Mutations in a nanobody modelled against holo-[acyl-carrier-protein] synthase

The surface covered by the binder lay mostly near the N-terminus of holo-[acyl-carrier-protein] synthase from Bacillota, where helices and a connecting loop mix charged and hydrophobic side chains. All structures and binding outcomes were computed, and none was measured experimentally.

Target sequence: MIFGIGTDIFLMSRIAKQAISDGDPFIMRSYTEKERKESKNHNNLEIYYATRFSAKEAVYKSISKIGLEFRPEEIEILCDLDGCPRVFLYGKTEQALSQKTSKKYAVFISISYDTEYCSTFAVAEIF

Starting nanobody: QVQLVESGGRLVQTGGSLRLSCAASGDLSSIDFMGWFRQAPGKEREFVAAIGLSDGTTYYADSVAGRFTISRDNAKNTVALQMNSLKPEDTAIYYCAAWSLLGPYGARFYWGQGTQVTVSS

Predicted starting complex, target first:
């Protein structure tokens, strides 16, 4: 059953260069260690962090009915071996969504961007 | 409007210690972090350390972790940076900064005038 859908349009220049340094509080509070490690394999860190932040917002909107505030550190976006982005939920966000079903949930995303903006879409399912 | 005044920059020898201080005034209600950035000649300004004003969580760049300590005196709205085991590569103008979480148009930053730290052999 589709639990919700979410979309986000993100102006990528909102990610200031000073805010994407290693150890920076925005990066440390908003991204997981695995995401920060994955970023090292990308040529443009601003695009990497902007697209993932927008994806986190789309995922949150798709599950906003759980009644929690946006917790980007609990919404992890990583690419699988085929290069497809995958969503992993943790903490209170994961707990609140899993309480909506006795079996499992799934969250799917799609990411697209051009020179200035990225657009992301998320579908949350419960079984 | 936020105003920041740094102090404490000077010349020190390699292995030495130095404490920088930053006093903040004005409306801090929209400010989430205070901290320090630095800029060496010919390089871009880089993050050094931050402290969250609501939760006191500290953050450090990898290049200074374990050597530098950021602290805050809540009563005086001051933030200090204790710098130990100083190296010549720590030579830079150190800027106090205050900034907000990422908003619709990016993070808003307020900057001090900077204080020179020079680490000699």
């Amino acid at each position: 059953m589709i639990f919700g859908i979410g979309t986000d349009i993100f102006l990528m220049s909102r990610i200031a260069k000073q805010a994407i340094s290693d150890g920076d509080p925005f990066i440390m509070r908003s991204y997981t260690e695995k995401e920060r490690k994955e970023s090292k394999n990308h040529n443009n860190l601003e695009i990497y962090y902007a697209t993932r932040f927008s994806a986190k917002e789309a995922v949150y909107k798709s599950i906003s009915k759980i009644g929690l505030e946006f917790r980007p550190e609990e919404i992890e976006i990583l690419c699988d071996l085929d290069g497809c982005p995958r969503v992993f939920l943790y903490g209170k966000t994961e707990q609140a969504l899993s309480q909506k079903t006795s079996k499992k949930y799934a969250v799917f995303i799609s990411i697209s961007y051009d020179t200035e903006y990225c657009s992301t879409f998320a579908v949350a399912e419960i079984f | 409007q936020v105003q920041l005044v740094e102090s404490g920059g000077r010349l020190v020898q390699t292995g030495g210690s130095l404490r920088l201080s930053c006093a903040a005034s004005g409306d801090l209600s929209s400010i989430d972090f205070m901290g320090w950035f630095r800029q060496a000649p010919g390089k871009e300004r880089e993050f050094v350390a931050a402290i969250g004003l609501s939760d006191g969580t500290t953050y450090y760049a990898d290049s200074v972790a374990g050597r530098f300590t950021i602290s805050r005196d809540n009563a005086k709205n001051t933030v200090a940076l204790q710098m130990n085991s100083l190296k010549p590569e720590d030579t830079a103008i150190y800027y106090c900064a205050a900034w907000s979480l990422l908003g619709p148009y990016g993070a808003r930053f307020y900057w001090g005038q900077g204080t020179q730290v020079t680490v000699s052999s």

Residues were numbered sequentially along each chain, without an antibody numbering scheme. Mutations were always in the binder, and each trial was compared with the parent, the best design up to that point.

Trial 1 made F33→V + A50→R + G106→I + F109→T across the three CDRs. The starting design could not be placed reliably on the target, so the old residues had no known partners. The predicted interface became weaker. The variant was equally hard to place, leaving no structural explanation.

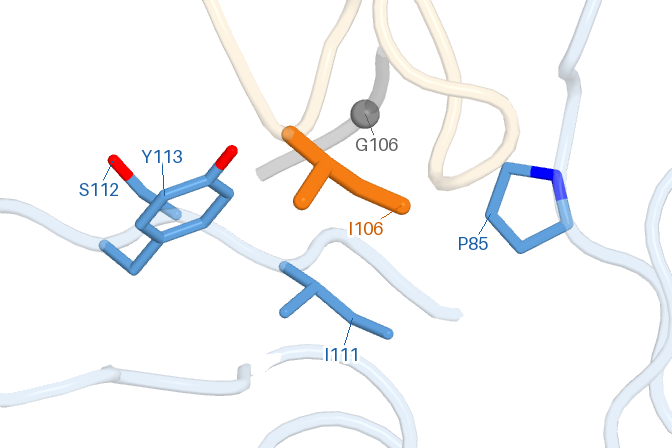
G106→I near target P85, I111, S112 and Y113, with the old binder overlaid on the new pose (old side chain gray, new orange, target blue). Each close-up shows one of several predicted models, with close polar atoms joined by dashes; some don't hold up in repeat predictions, and the text doesn't count them.

Trial 2 made L102→P + A107→G + R108→L + F109→Y in CDR3, again at positions without established contacts. The computed outcome was negative for binding, and no dependable pose emerged to show why.

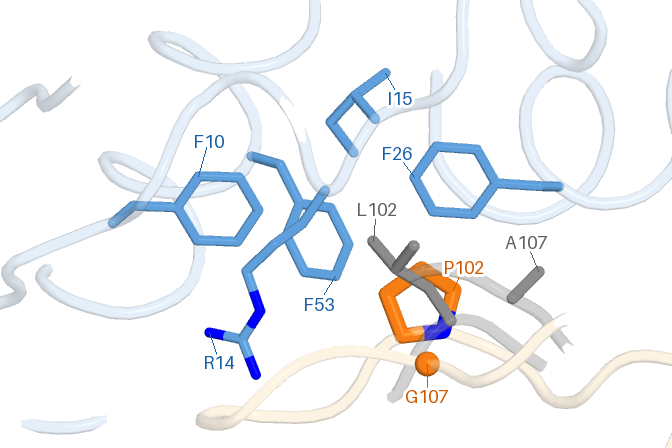
L102→P + A107→G with target F10, R14, I15, F26 and F53.

Trial 3, P104→D + G106→D, put acids at two CDR3 positions with no assigned partners. The variant was predicted to bind more loosely. Its placement also remained uncertain, and the starting design stayed the parent.

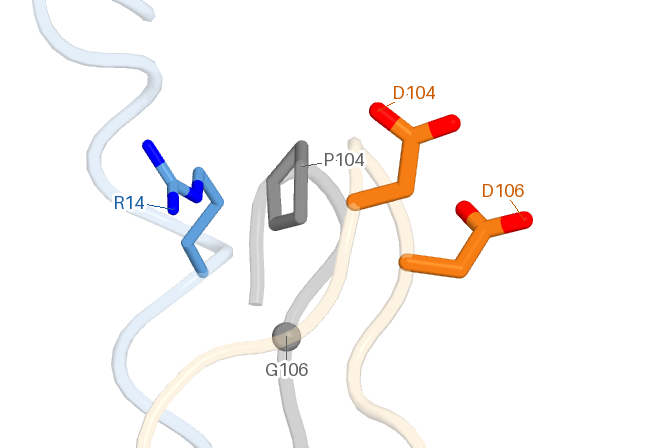
P104→D + G106→D with target R14.

Trial 4, G52→E, added a carboxylate at a CDR2 glycine with no known contact. The modelled interaction gained greatly in strength. The binder now had a credible pose, with E52 forming a salt bridge to target R29, a charge pairing that probably helped settle its orientation. This variant became the parent.

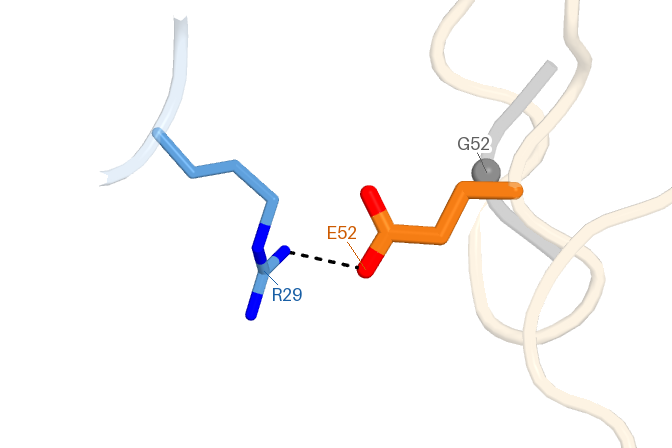
G52→E with target R29.

Trial 5 made L102→R + G103→P. Binder L102 had rested against target R14, F26 and F53, while the G103 backbone hydrogen-bonded to R14. The predicted interface became much weaker, and the pose uncertain. Arginine may have been unsuited to an aromatic patch beside another positive charge, or proline may have distorted the loop.

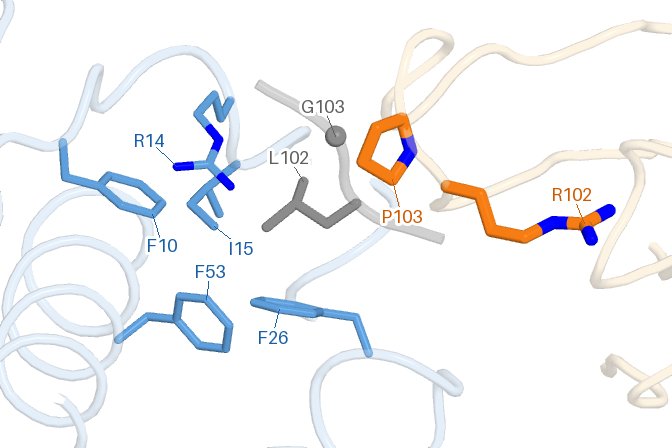
L102→R + G103→P overlaid on the parent's pose, with target R14, F26 and F53.

Trial 6, G106→Y, enlarged a residue that only grazed target R14. The computed effect on binding was strongly negative, with no reliable pose. The loop possibly needed glycine's small size or backbone freedom here.

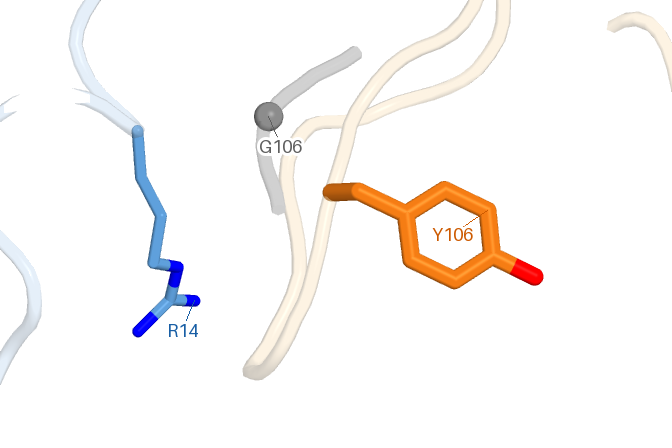
G106→Y overlaid on the parent's pose, with target R14.

Trial 7, P104→L, replaced a proline whose backbone hydrogen-bonded to target R14. Much looser binding was predicted, and the binder lost its defined placement. In this parent, the rigid proline may have held the backbone in position for that bond.

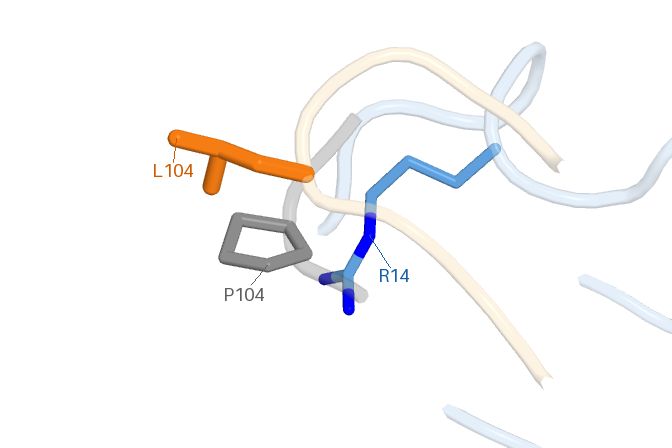
P104→L with target R14.

Trial 8, W99→R, replaced a tryptophan lying against target P25. The modelled interaction lost much of its strength, and no contacts could be trusted. Aromatic rings stack well on proline, and this parent's loop arrangement may have relied on that.

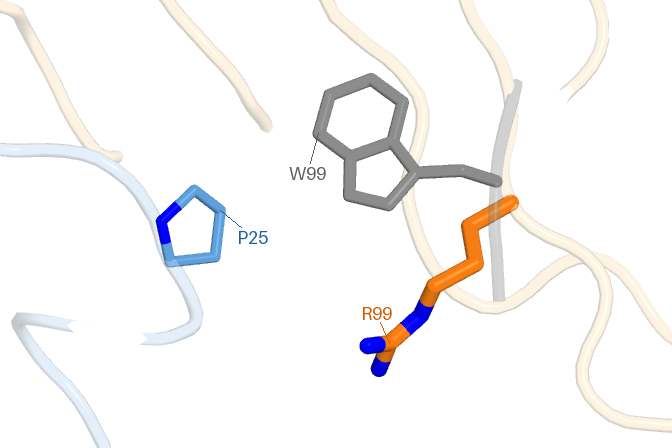
W99→R overlaid on the parent's pose, with target P25.

Trial 9 made G103→E + G106→Y + A107→F + F109→H. Binder G103 had made a backbone hydrogen bond to target R14, G106 and A107 had brushed R14, and F109 had brushed Q18. The predicted interface was far weaker and could not be located with confidence. G106→Y had been damaging alone and might have sufficed.

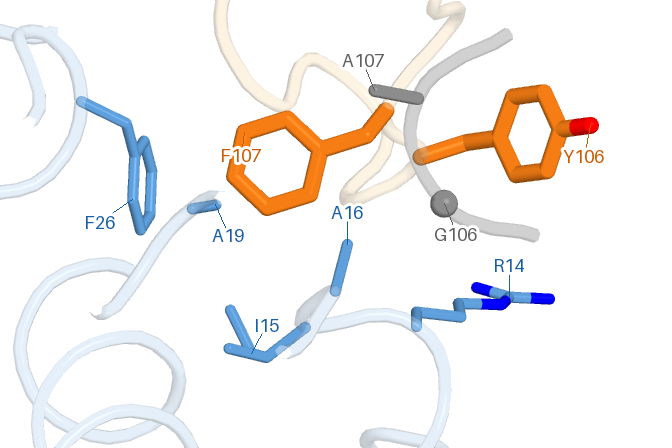
A107→F + G106→Y with target R14, I15, A16, A19 and F26.

Trial 10 made F33→V + W99→F + L102→G + Y105→R. Binder F33 had lain against target P25 and R29, W99 against P25, and L102 against R14, F26 and F53, while Y105 only skimmed R14. The computed outcome was sharply negative for binding, without a settled pose. Shrinking three hydrophobic side chains together plausibly removed too much buried surface.

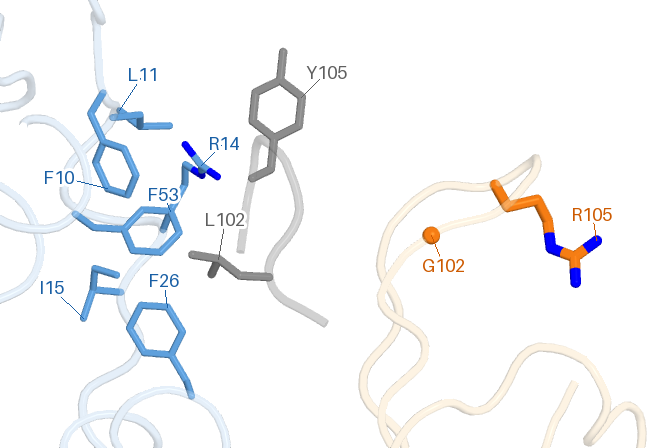
L102→G + Y105→R overlaid on the parent's pose, with target R14, I15, F26 and F53.

Trial 11 made E52→G + L102→R + P104→L + R108→K. Binder E52 had paired with target R29, L102 had met R14, F26 and F53, and the P104 backbone had bonded to R14; R108 had no lasting partner. The variant was expected to bind far more loosely and had no dependable pose. It undid the gain of trial 4 and repeated the mutation of trial 7, and either could have explained the loss.

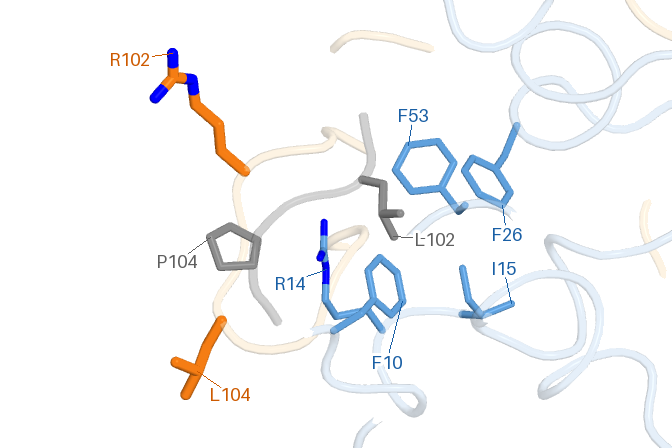
L102→R + P104→L overlaid on the parent's pose, with target R14, F26 and F53.

Trial 12 made W99→V + L102→A + G103→R + G106→D. Binder W99 had covered target P25, L102 had met R14, F26 and F53, and G103 and G106 had respectively bonded to and grazed R14. The modelled interaction lost considerable strength, and the placement became unclear. Smaller hydrophobic groups and the loss of two glycines were both possible causes.

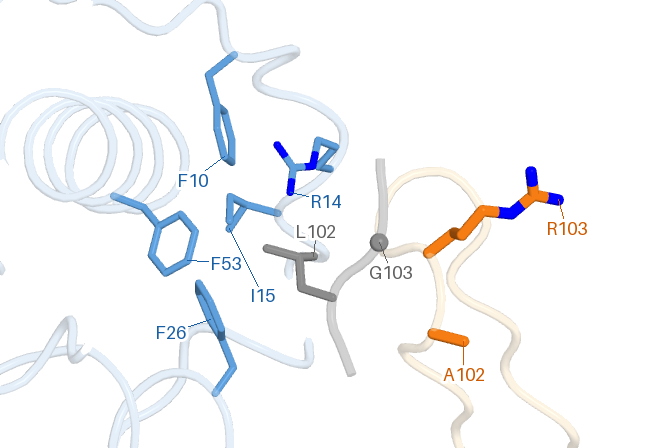
L102→A + G103→R overlaid on the parent's pose, with target R14, F26 and F53.

Trial 13, A107→G, removed a methyl group from a residue in slight contact with target R14. The predicted interface became much weaker, with no trustworthy pose. So marginal a contact did not explain this, although added loop flexibility might have.

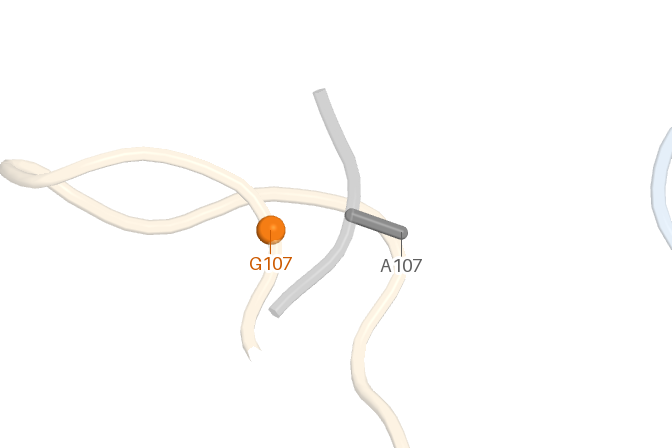
A107→G overlaid on the parent's pose, with no target residue close enough to draw.

Trial 14 made E52→F + Y59→Q + L102→P + G106→T. Binder E52 had paired with target R29, Y59 had lain across P25, M28 and R29, L102 had met R14, F26 and F53, and G106 had grazed R14. The computed result was strongly negative for binding, and the pose was unresolved. Contacts from both CDR2 and CDR3 were disturbed, so no single cause could be assigned.

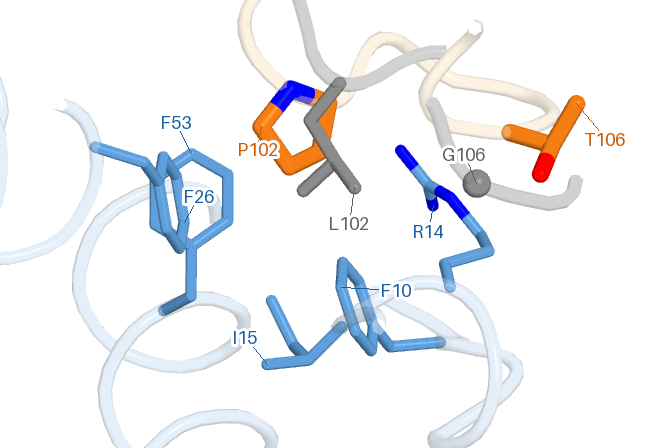
L102→P + G106→T with target F10, R14, I15, F26 and F53.

Trial 15, Y59→L, changed only the tyrosine spanning target P25, M28 and R29. Far looser binding was predicted, again without reliable placement. Hydrophobicity alone seemed insufficient, perhaps because a flat ring with a hydroxyl better matched this partly polar surface.

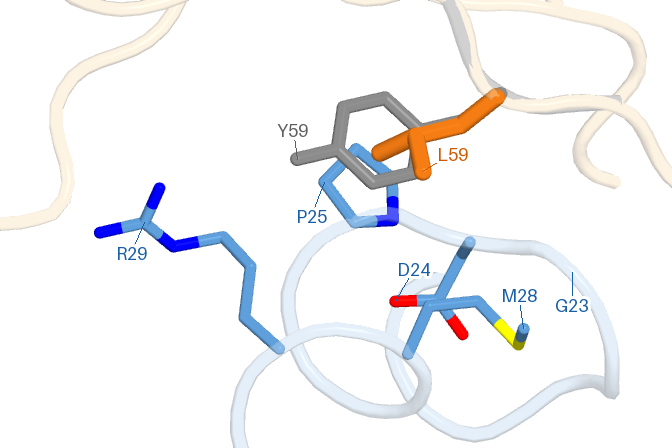
Y59→L overlaid on the parent's pose, with target P25, M28 and R29.

Trial 16 made W99→R + P104→L + A107→G + R108→P. Binder W99 had covered target P25, the P104 backbone had bonded to R14, A107 had grazed R14, and R108 had no persistent contact. The modelled interaction gained strength, and all four mutations were carried forward. R99 formed a salt bridge with target D24 and G107 lightly touched A16, while L104 and P108 had no stable partners. Binder Y105 now settled against target F10, R14 and I15, whereas L102 left R14 and F26 and G103 lost its hydrogen bond. Three of these mutations had each been very damaging alone, which suggested that CDR3 had rearranged as a unit. P108 may have supported that shape, but it was never tested separately.

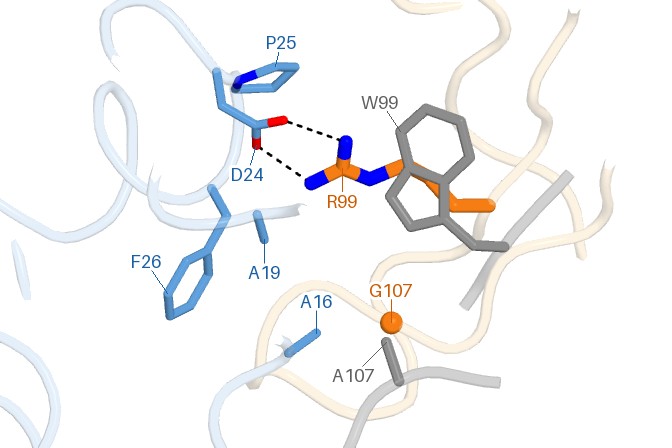
W99→R + A107→G with target A16, A19, D24, P25 and F26.

Trial 17 made E52→S + F109→R. In the new parent, E52 still paired with target R29, and F109 lay against Q18 and A19. The predicted interface became stronger, and both mutations were kept. Neither new residue held a lasting contact, but binder R99 gained contact with target P25, and L104 with P25 and F26. The pair may have let CDR3 seat more closely, and the salt bridge to R29 appeared dispensable in this setting.

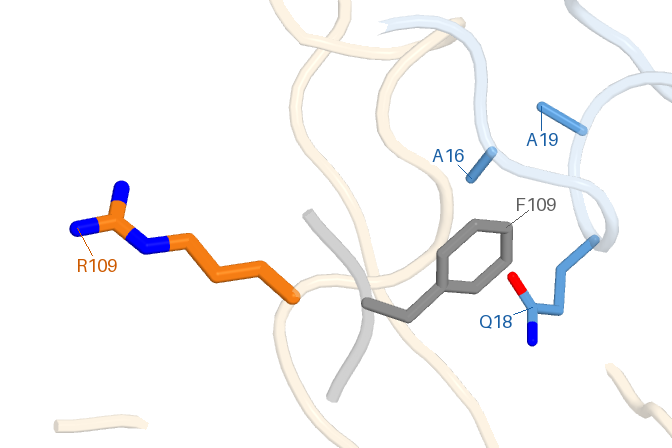
F109→R with target A16, Q18 and A19.

The trial 17 variant was the best design overall. It was predicted to bind far better than the start, although its modelled interface was only moderately certain.

Final nanobody: QVQLVESGGRLVQTGGSLRLSCAASGDLSSIDFMGWFRQAPGKEREFVAAISLSDGTTYYADSVAGRFTISRDNAKNTVALQMNSLKPEDTAIYYCAARSLLGLYGGPRYWGQGTQVTVSS

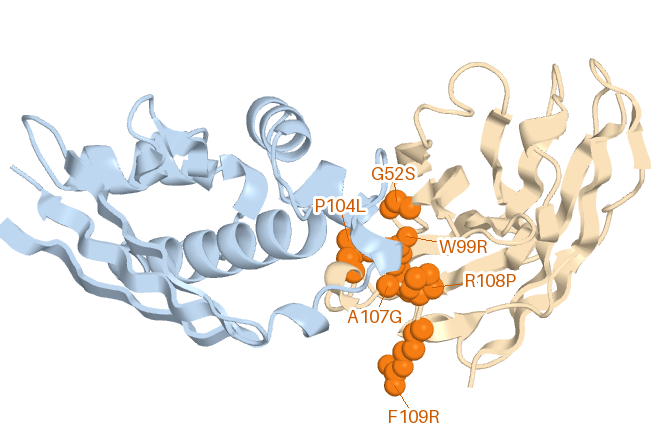
The final complex, with the target pale blue, the binder pale orange and side chains that differ from the start as orange spheres.

The predictions favored a binder that surrounded target P25 with aromatic and other nonpolar side chains. Binder F33, F47, A50, Y59 and L104 all met it, with F33 also reaching R29 and L104 reaching F26. Tyrosine suited position 59, where it also covered target M28 and hydrogen-bonded to R29. A second tyrosine, Y105, filled the patch of target R14, I15, F26 and F53, hydrogen-bonding to R14 and, backbone to backbone, to A16. Around these, the models favored complementary charges, with binder R99 at target D24 and framework E44 at K17, while framework F37 lay against Q18. Binder D62 remained near the like charge of target D22, a possible liability that went untested.

The predictions argued against leucine at binder position 59 and tyrosine at 106, and every combination that replaced L102 or G103 also fared worse. An acid at position 52 helped the starting design but was not needed in the final one. R99, L104 and G107 were favored only together and alongside P108, so the models did not support introducing them one at a time.